# Nanobody mutations against a MaoC-like domain

A lysine in a Gly-Gly-Lys-Pro loop is the landmark of this site on the MaoC-like domain-containing protein from Gammaproteobacteria. Beside it, beta strands present a mixture of hydrophobic and charged side chains.

Target sequence: MSEQLCGQSDWFTISQEQINQFADVTKDHQYLHVDPERASKTPLGGTIAHGFLYLSLLPHLMLEALLEKIGQVTILNYGVNRLRFITPVRADSSIRLNWAVLSDQKKGEGRLLTIEVIIETQKGGKPAMMAEWLLYIVDE

Starting nanobody: QLQLVESGGGLVQAGGSMRLSCAASGSIRYYYMGWHRQAPGKQRELVAAILSFVTYYDDSVKGRFTISRDNTKNTVYLQMNSLKVEDTAVYYCAREGLYPDEEDYWGQGTQVTVSS

All structures and outcomes here come from computation, with nothing measured. At the start, the binder's CDR1 and CDR3 both meet that lysine, target Lys126, while CDR2 lies around target Ile118. Each mutant derives from the parent sequence, meaning the best design up to that point.

## E96D + Y99H

Binder Glu96 grazes target Lys126, while binder Tyr99 lies along target Arg84, Phe85 and Ile86, hydrogen-bonding to the Phe85 backbone. The mutant ranks about level with the parent sequence, which stays. His99 keeps the bond but packs only against Arg84. Closer contact between Asp96 and Lys126 may offset that loss.

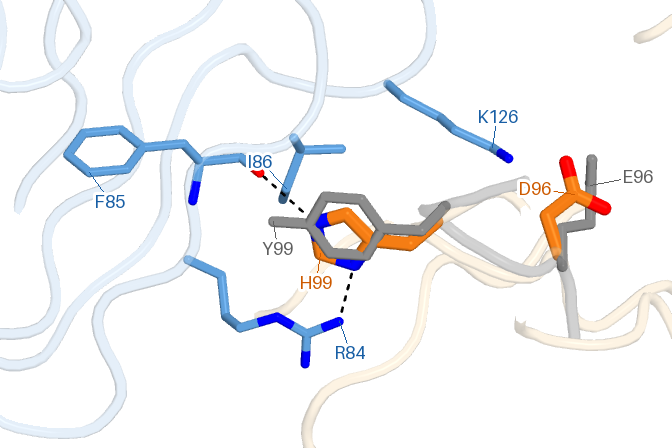
E96D + Y99H, with old side chains in gray, new ones in orange, and target Arg84, Phe85, Ile86 and Lys126 in blue. Dashes in these pictures mark polar contacts in a single prediction; some don't hold up in repeat predictions, and the text doesn't count them.

## V54T + L98K

Binder Val54 rests on target Asn98 and Ile118, and binder Leu98 on target Ile86 and Lys126. These mutations are expected to reduce affinity sharply, and no reliable pose emerges. Both make hydrophobic contacts polar, and the new lysine may also repel Lys126.

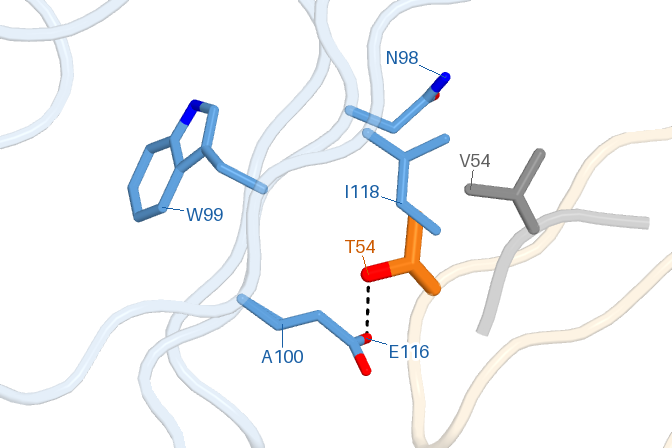
V54T beside target Asn98 and Ile118.

## Y32F + E96D

Binder Tyr32 covers target Gly125 and Lys126, and binder Glu96 just reaches the same lysine. The pair ranks worse. The mutant cannot be placed with confidence, so contacts cannot tell whether the missing hydroxyl, the shorter acid or their combination is responsible.

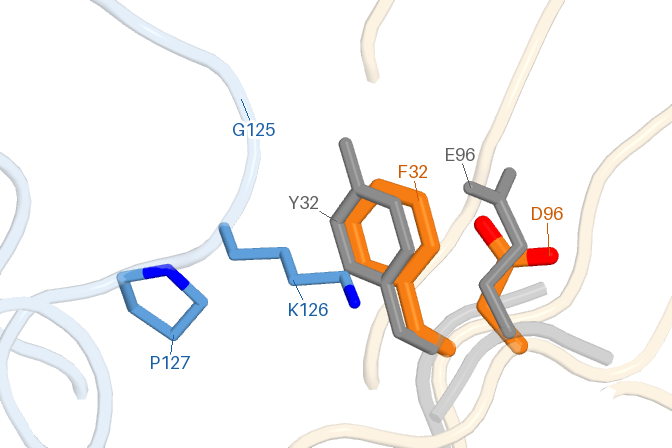
Y32F + E96D at target Gly125, Lys126 and Pro127.

## Y30F + Y56P

Binder Tyr30 hydrogen-bonds to target Arg82 and Glu132, while binder Tyr56 brushes target Gly125. Reduced affinity is expected, and the pose is uncertain. Phenylalanine cannot make those bonds and proline may distort CDR2, but the two effects are not separated.

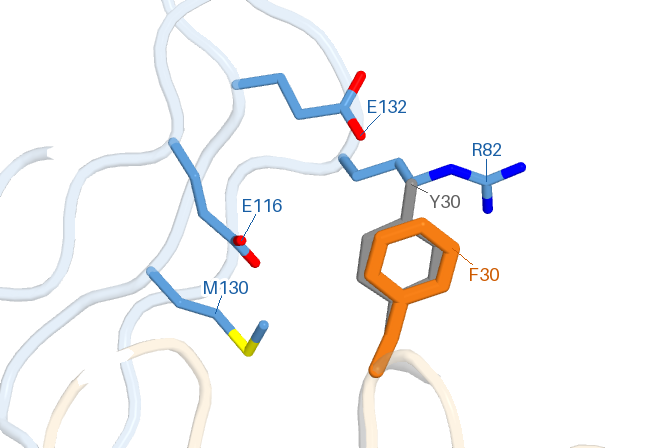
Y30F laid onto the parent pose, near target Arg82 and Glu132.

## Y30G + Y32F

Here the binder loses the whole Tyr30 side chain facing target Arg82 and Glu132, plus the Tyr32 hydroxyl near target Gly125 and Lys126. The mutant ranks better and becomes the parent sequence.

Gly30 makes no lasting contact, Phe32 extends its packing to target Pro127, and binder Tyr56 settles against target Gly124 and Gly125. A closer fit around the loop may outweigh the lost hydrogen bonds, including the one from binder Tyr99 to target Phe85.

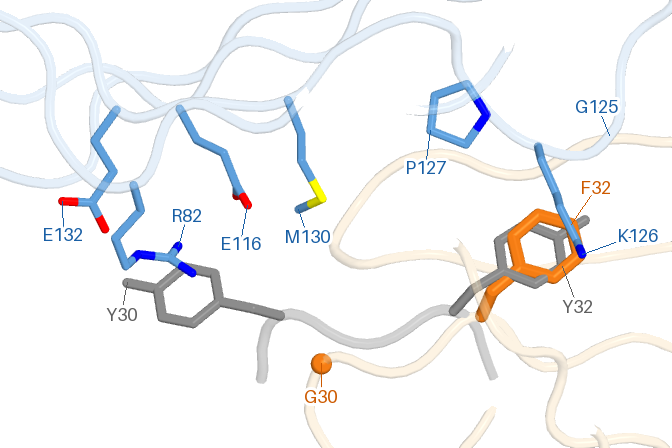
Y30G + Y32F with target Arg82, Glu132 and Gly125 through Pro127.

## F32Y + L51I

Binder Phe32 spans target Gly125 through Pro127, and binder Leu51 touches target Pro127 and Met130. Expected affinity is essentially unchanged, and neither mutation is kept. Tyr32 adds hydrogen bonds to the Gly125 and Lys126 backbone, while Ile51 loses Pro127. These effects may cancel, and either ring appears to suit the loop.

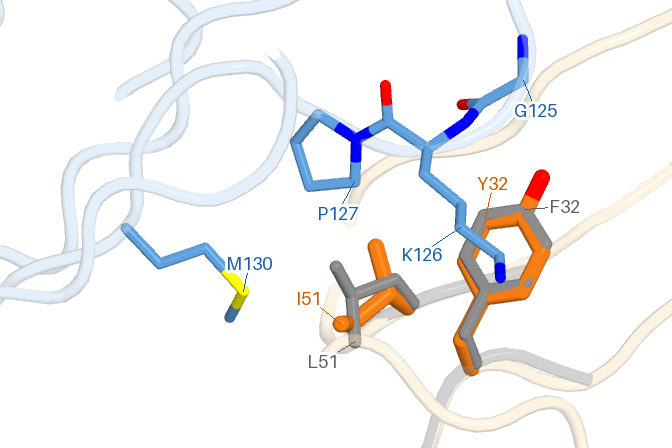
F32Y + L51I against target Gly125, Lys126, Pro127 and Met130.

## F32E + V54L

An acid replaces the binder ring on target Gly125 through Pro127, and binder Val54 grows where it meets target Asn98 and Ile118. This mutant ranks far worse.

Leu54 keeps the same partners, but Glu32 has no stable contact, and binder Tyr56 and Leu98 lose their loop contacts too. A new salt bridge from binder Arg29 to target Glu132 does not compensate. Losing the ring is the likelier cause.

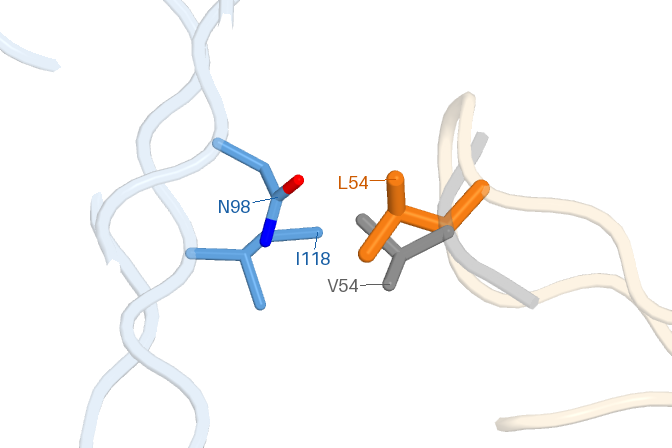
V54L next to target Asn98 and Ile118.

## G97D + P100T

In the binder's CDR3, the Gly97 backbone hydrogen-bonds to target Lys126, while Pro100 has no regular partner. The mutations are expected to enhance affinity, and both enter the parent sequence.

Asp97 has no persistent contact and Thr100 only skims target Arg84, so the benefit is probably indirect. Binder Glu96 gains a salt bridge to Lys126, binder Leu98 reaches target Pro127, and binder Leu51 reaches target Ile118. Replacing glycine and proline plausibly reshapes CDR3 and positions its other side chains better.

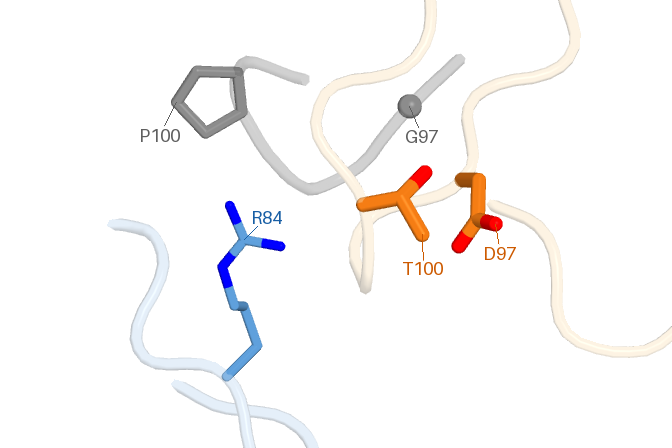
G97D + P100T near target Arg84, with the old binder laid onto the new pose.

## G30E + Y99P

Binder Gly30 has no steady partner. Binder Tyr99 now lies against target Arg82, Leu83, Arg84, Met130 and Ala131, bonding through its backbone to Arg84 and through its hydroxyl to the Ala131 backbone. A large reduction in affinity is predicted, with no dependable pose. Proline removes both the aromatic ring and the backbone NH, probably dismantling this anchor, though Glu30 may contribute.

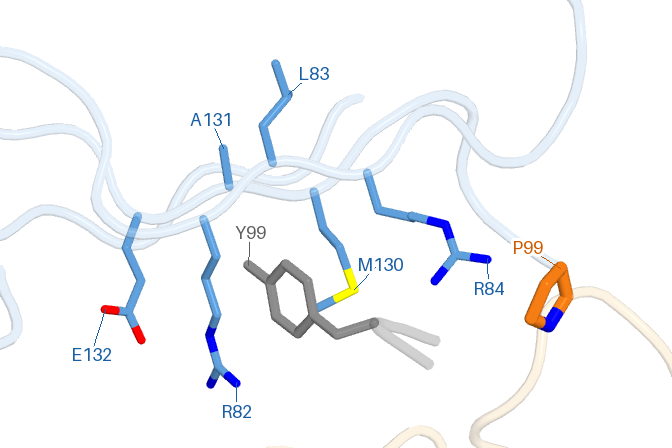
Y99P laid onto the parent pose, with target Arg82 through Arg84 and Met130 through Glu132.

## L51V + Y56T

Binder Leu51 contacts target Ile118, Pro127 and Met130, and binder Tyr56 leans on target Gly124 and Gly125. With both side chains smaller, the mutant ranks better and takes over as the parent sequence.

Val51 retains only Met130, while Thr56 touches Gly125 and hydrogen-bonds to its backbone. Glycine leaves its backbone accessible, which may favor a short hydroxyl side chain, although neither mutation is tested alone.

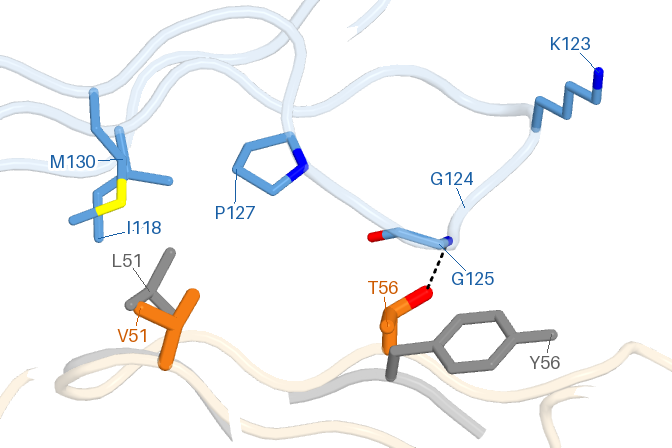
L51V + Y56T among target Ile118, Gly124, Gly125, Pro127 and Met130.

## V51M + Y99E

Binder Val51 and Tyr99 share target Met130, with the tyrosine also covering target Arg82 through Arg84 and Ala131. The combination ranks worse. Glu99 forms a salt bridge with Arg82 and Met51 reaches target Glu116, but the binder shifts and its Phe32 leaves target Gly125 and Lys126. A charge pair seems a poor exchange for broad aromatic packing, and methionine's length may add to the displacement.

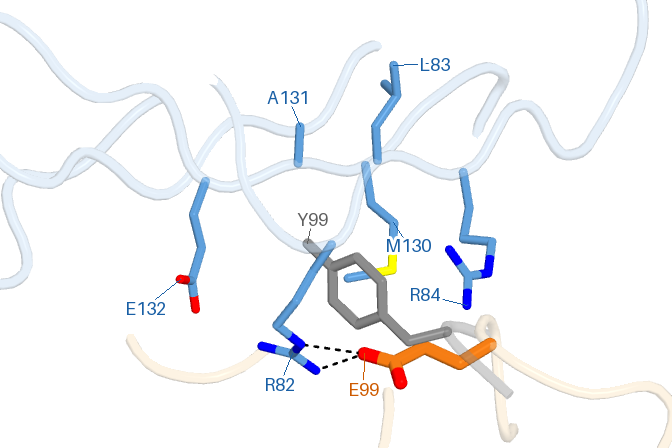
Y99E facing target Arg82, Arg84 and Met130.

## S52T + D101E

Binder Ser52 hydrogen-bonds to target Glu116, and binder Asp101 forms a salt bridge with target Arg84. These conservative mutations are expected to reduce affinity. Glu101 preserves the bridge, whereas Thr52 presses against target Glu116 and Ile118 without the hydrogen bond, making that bond the more likely loss.

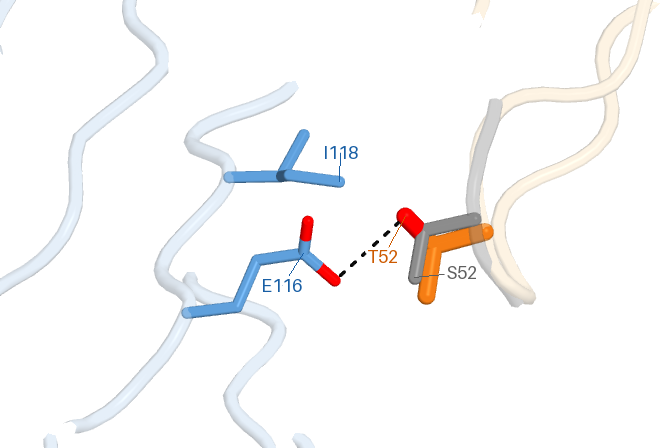
S52T beside target Glu116 and Ile118.

## F32R + T56Y

Binder Phe32 covers target Gly125 through Pro127, and binder Thr56 bonds to the Gly125 backbone. The result ranks worse than the parent sequence. Arg32 makes only glancing contact with the loop, while Tyr56 regains target Gly124 but gives up the hydrogen bond. Both changes probably loosen the fit.

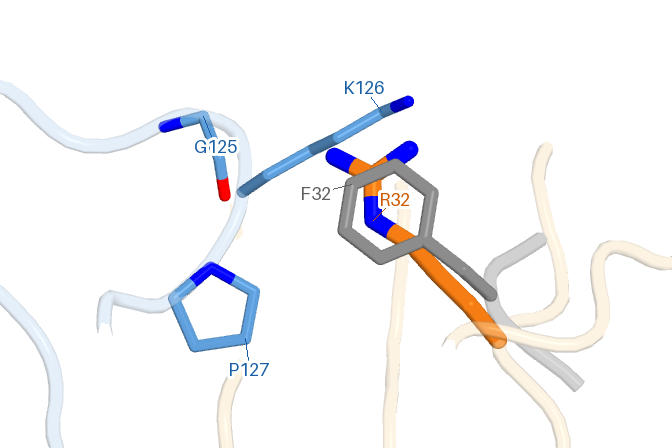
F32R at target Gly125, Lys126 and Pro127.

## F32T + F53L

Two binder rings are replaced: Phe32 on the target's Lys126 loop, and Phe53 on target Asn98, Trp99 and Ala100. Predicted affinity falls steeply. The binder moves, leaving Thr32 faintly touching target Met130 and Leu53 over target Gln4 and Leu102. The hydrogen bonds from binder Ser52 and Thr56 disappear, suggesting that one or both rings keep CDR2 aligned.

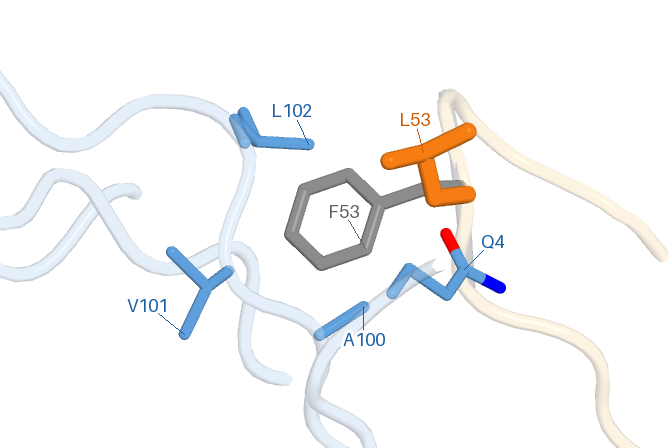
F53L with target Gln4, Ala100 and Leu102, the old binder laid onto the new pose.

## T56L + Y99Q

Binder Thr56 bonds to the backbone of target Gly125, and binder Tyr99 spans the target strands carrying Arg84 and Ala131. The mutant ranks much worse. Gln99 hydrogen-bonds to target Arg82 but loses target Leu83 and Ala131, while Leu56 moves to target Asn98 and Ile118. In this altered pose binder Phe32 also slips off Gly125 and Lys126, so both anchoring regions appear to suffer.

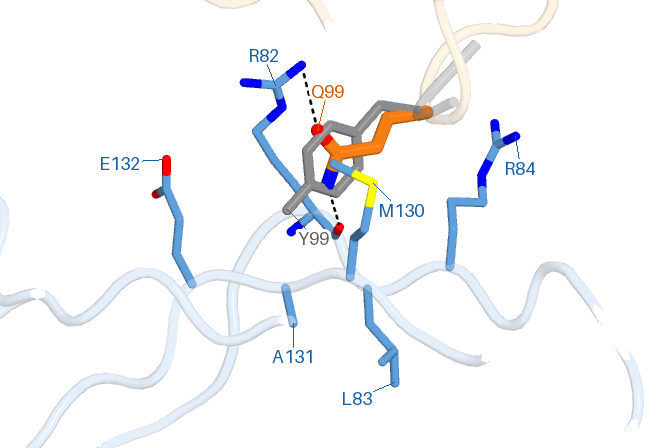
Y99Q near target Arg82, Leu83, Arg84, Met130 and Ala131.

## S52R + Y99F

The hydroxyls of binder Ser52 and Tyr99 bond to target Glu116 and the target Ala131 backbone, respectively. Replacing both residues is expected to reduce affinity. Phe99 keeps the tyrosine's packing but lacks its bond to Ala131, and Arg52 forms a salt bridge with Glu116. The missing hydroxyl, arginine's bulk or both could explain the decline.

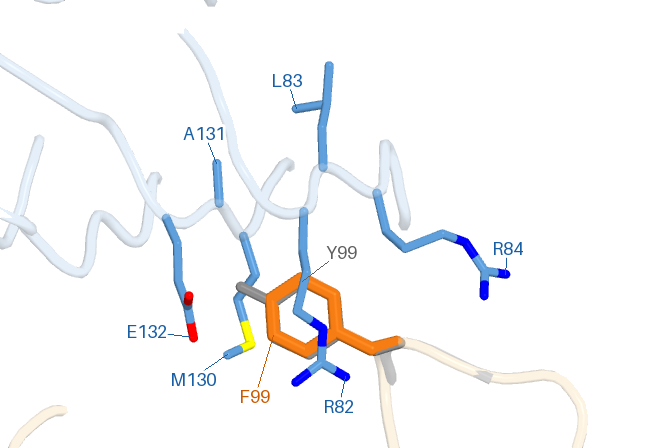
Y99F alongside target Arg82, Arg84, Met130 and Ala131.

## R29K + T56S

Binder Arg29 has no consistent contact, while binder Thr56 bonds to the backbone of target Gly125. The ranking hardly moves, so the parent sequence stays. Lys29 is likewise unengaged, and Ser56 keeps the bond, suggesting that threonine's hydroxyl matters more than its methyl group.

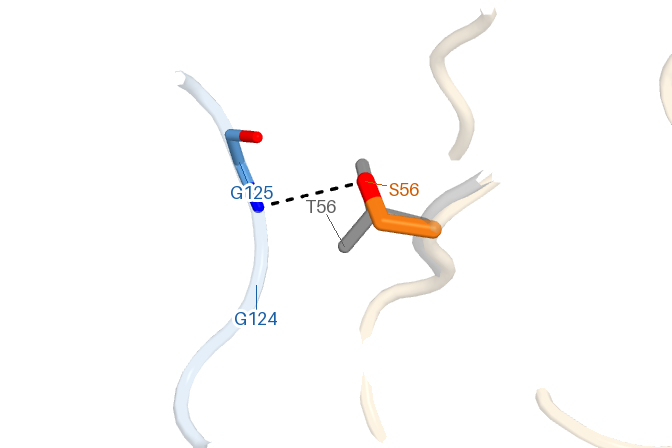
T56S next to target Gly124 and Gly125.

## F32Q + L98V

Binder Phe32 and Leu98 both touch target Lys126 and Pro127, with the leucine also reaching target Ile86 and Met130. A major reduction in affinity is expected, and the model finds no convincing pose. Glutamine lacks the ring's broad face and valine has less reach, which probably leaves the loop poorly covered.

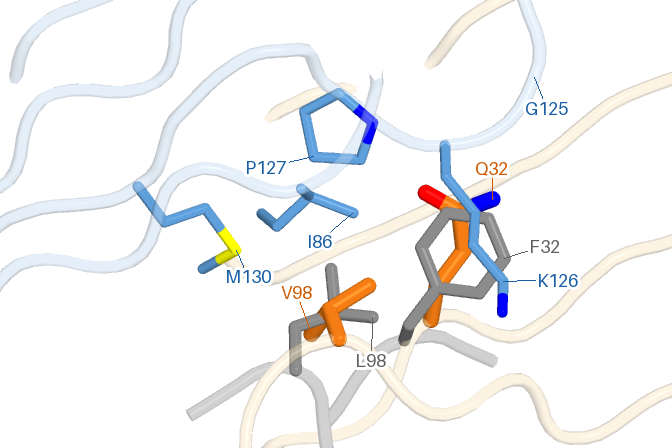
F32Q + L98V with target Ile86, Lys126, Pro127 and Met130.

## The resulting design and what the target favors

The best design carries Y30G + Y32F + L51V + Y56T + G97D + P100T. It ranks far better than the start, and its interface is predicted with confidence.

Final nanobody: QLQLVESGGGLVQAGGSMRLSCAASGSIRGYFMGWHRQAPGKQRELVAAIVSFVTTYDDSVKGRFTISRDNTKNTVYLQMNSLKVEDTAVYYCAREDLYTDEEDYWGQGTQVTVSS

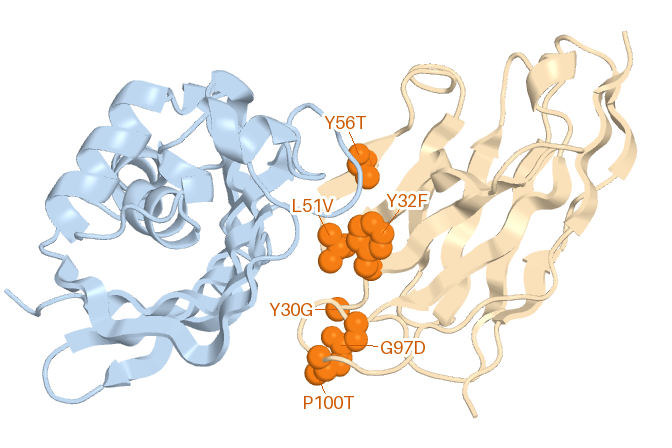
The whole final complex, with the target in pale blue, the binder in pale orange and side chains that differ from the start as orange spheres.

The predictions favor a binder that surrounds the target's Lys126 loop. That means an aromatic ring at binder position 32, leucine at 98, a small hydroxyl side chain at 56 for the Gly125 backbone, and glutamate at 96 to pair with the lysine.

On the strands, they favor binder Tyr99, which combines broad packing with hydrogen bonds to target Arg84 and Ala131, supported by binder Asp101 opposite Arg84. In CDR2, Val51, Phe53 and Val54 supply hydrophobic contact, while Ser52 bonds to target Glu116. Binder positions 30, 97 and 100 need little direct contact.

Because the mutations come in pairs, these individual preferences remain inferences. The predictions argue against nonaromatic residues at binder position 32, a charged or shorter residue at 98, larger residues at 52, and replacing Tyr99 once it spans both strands. New salt bridges do not rescue the mutants that lose their hold on the loop.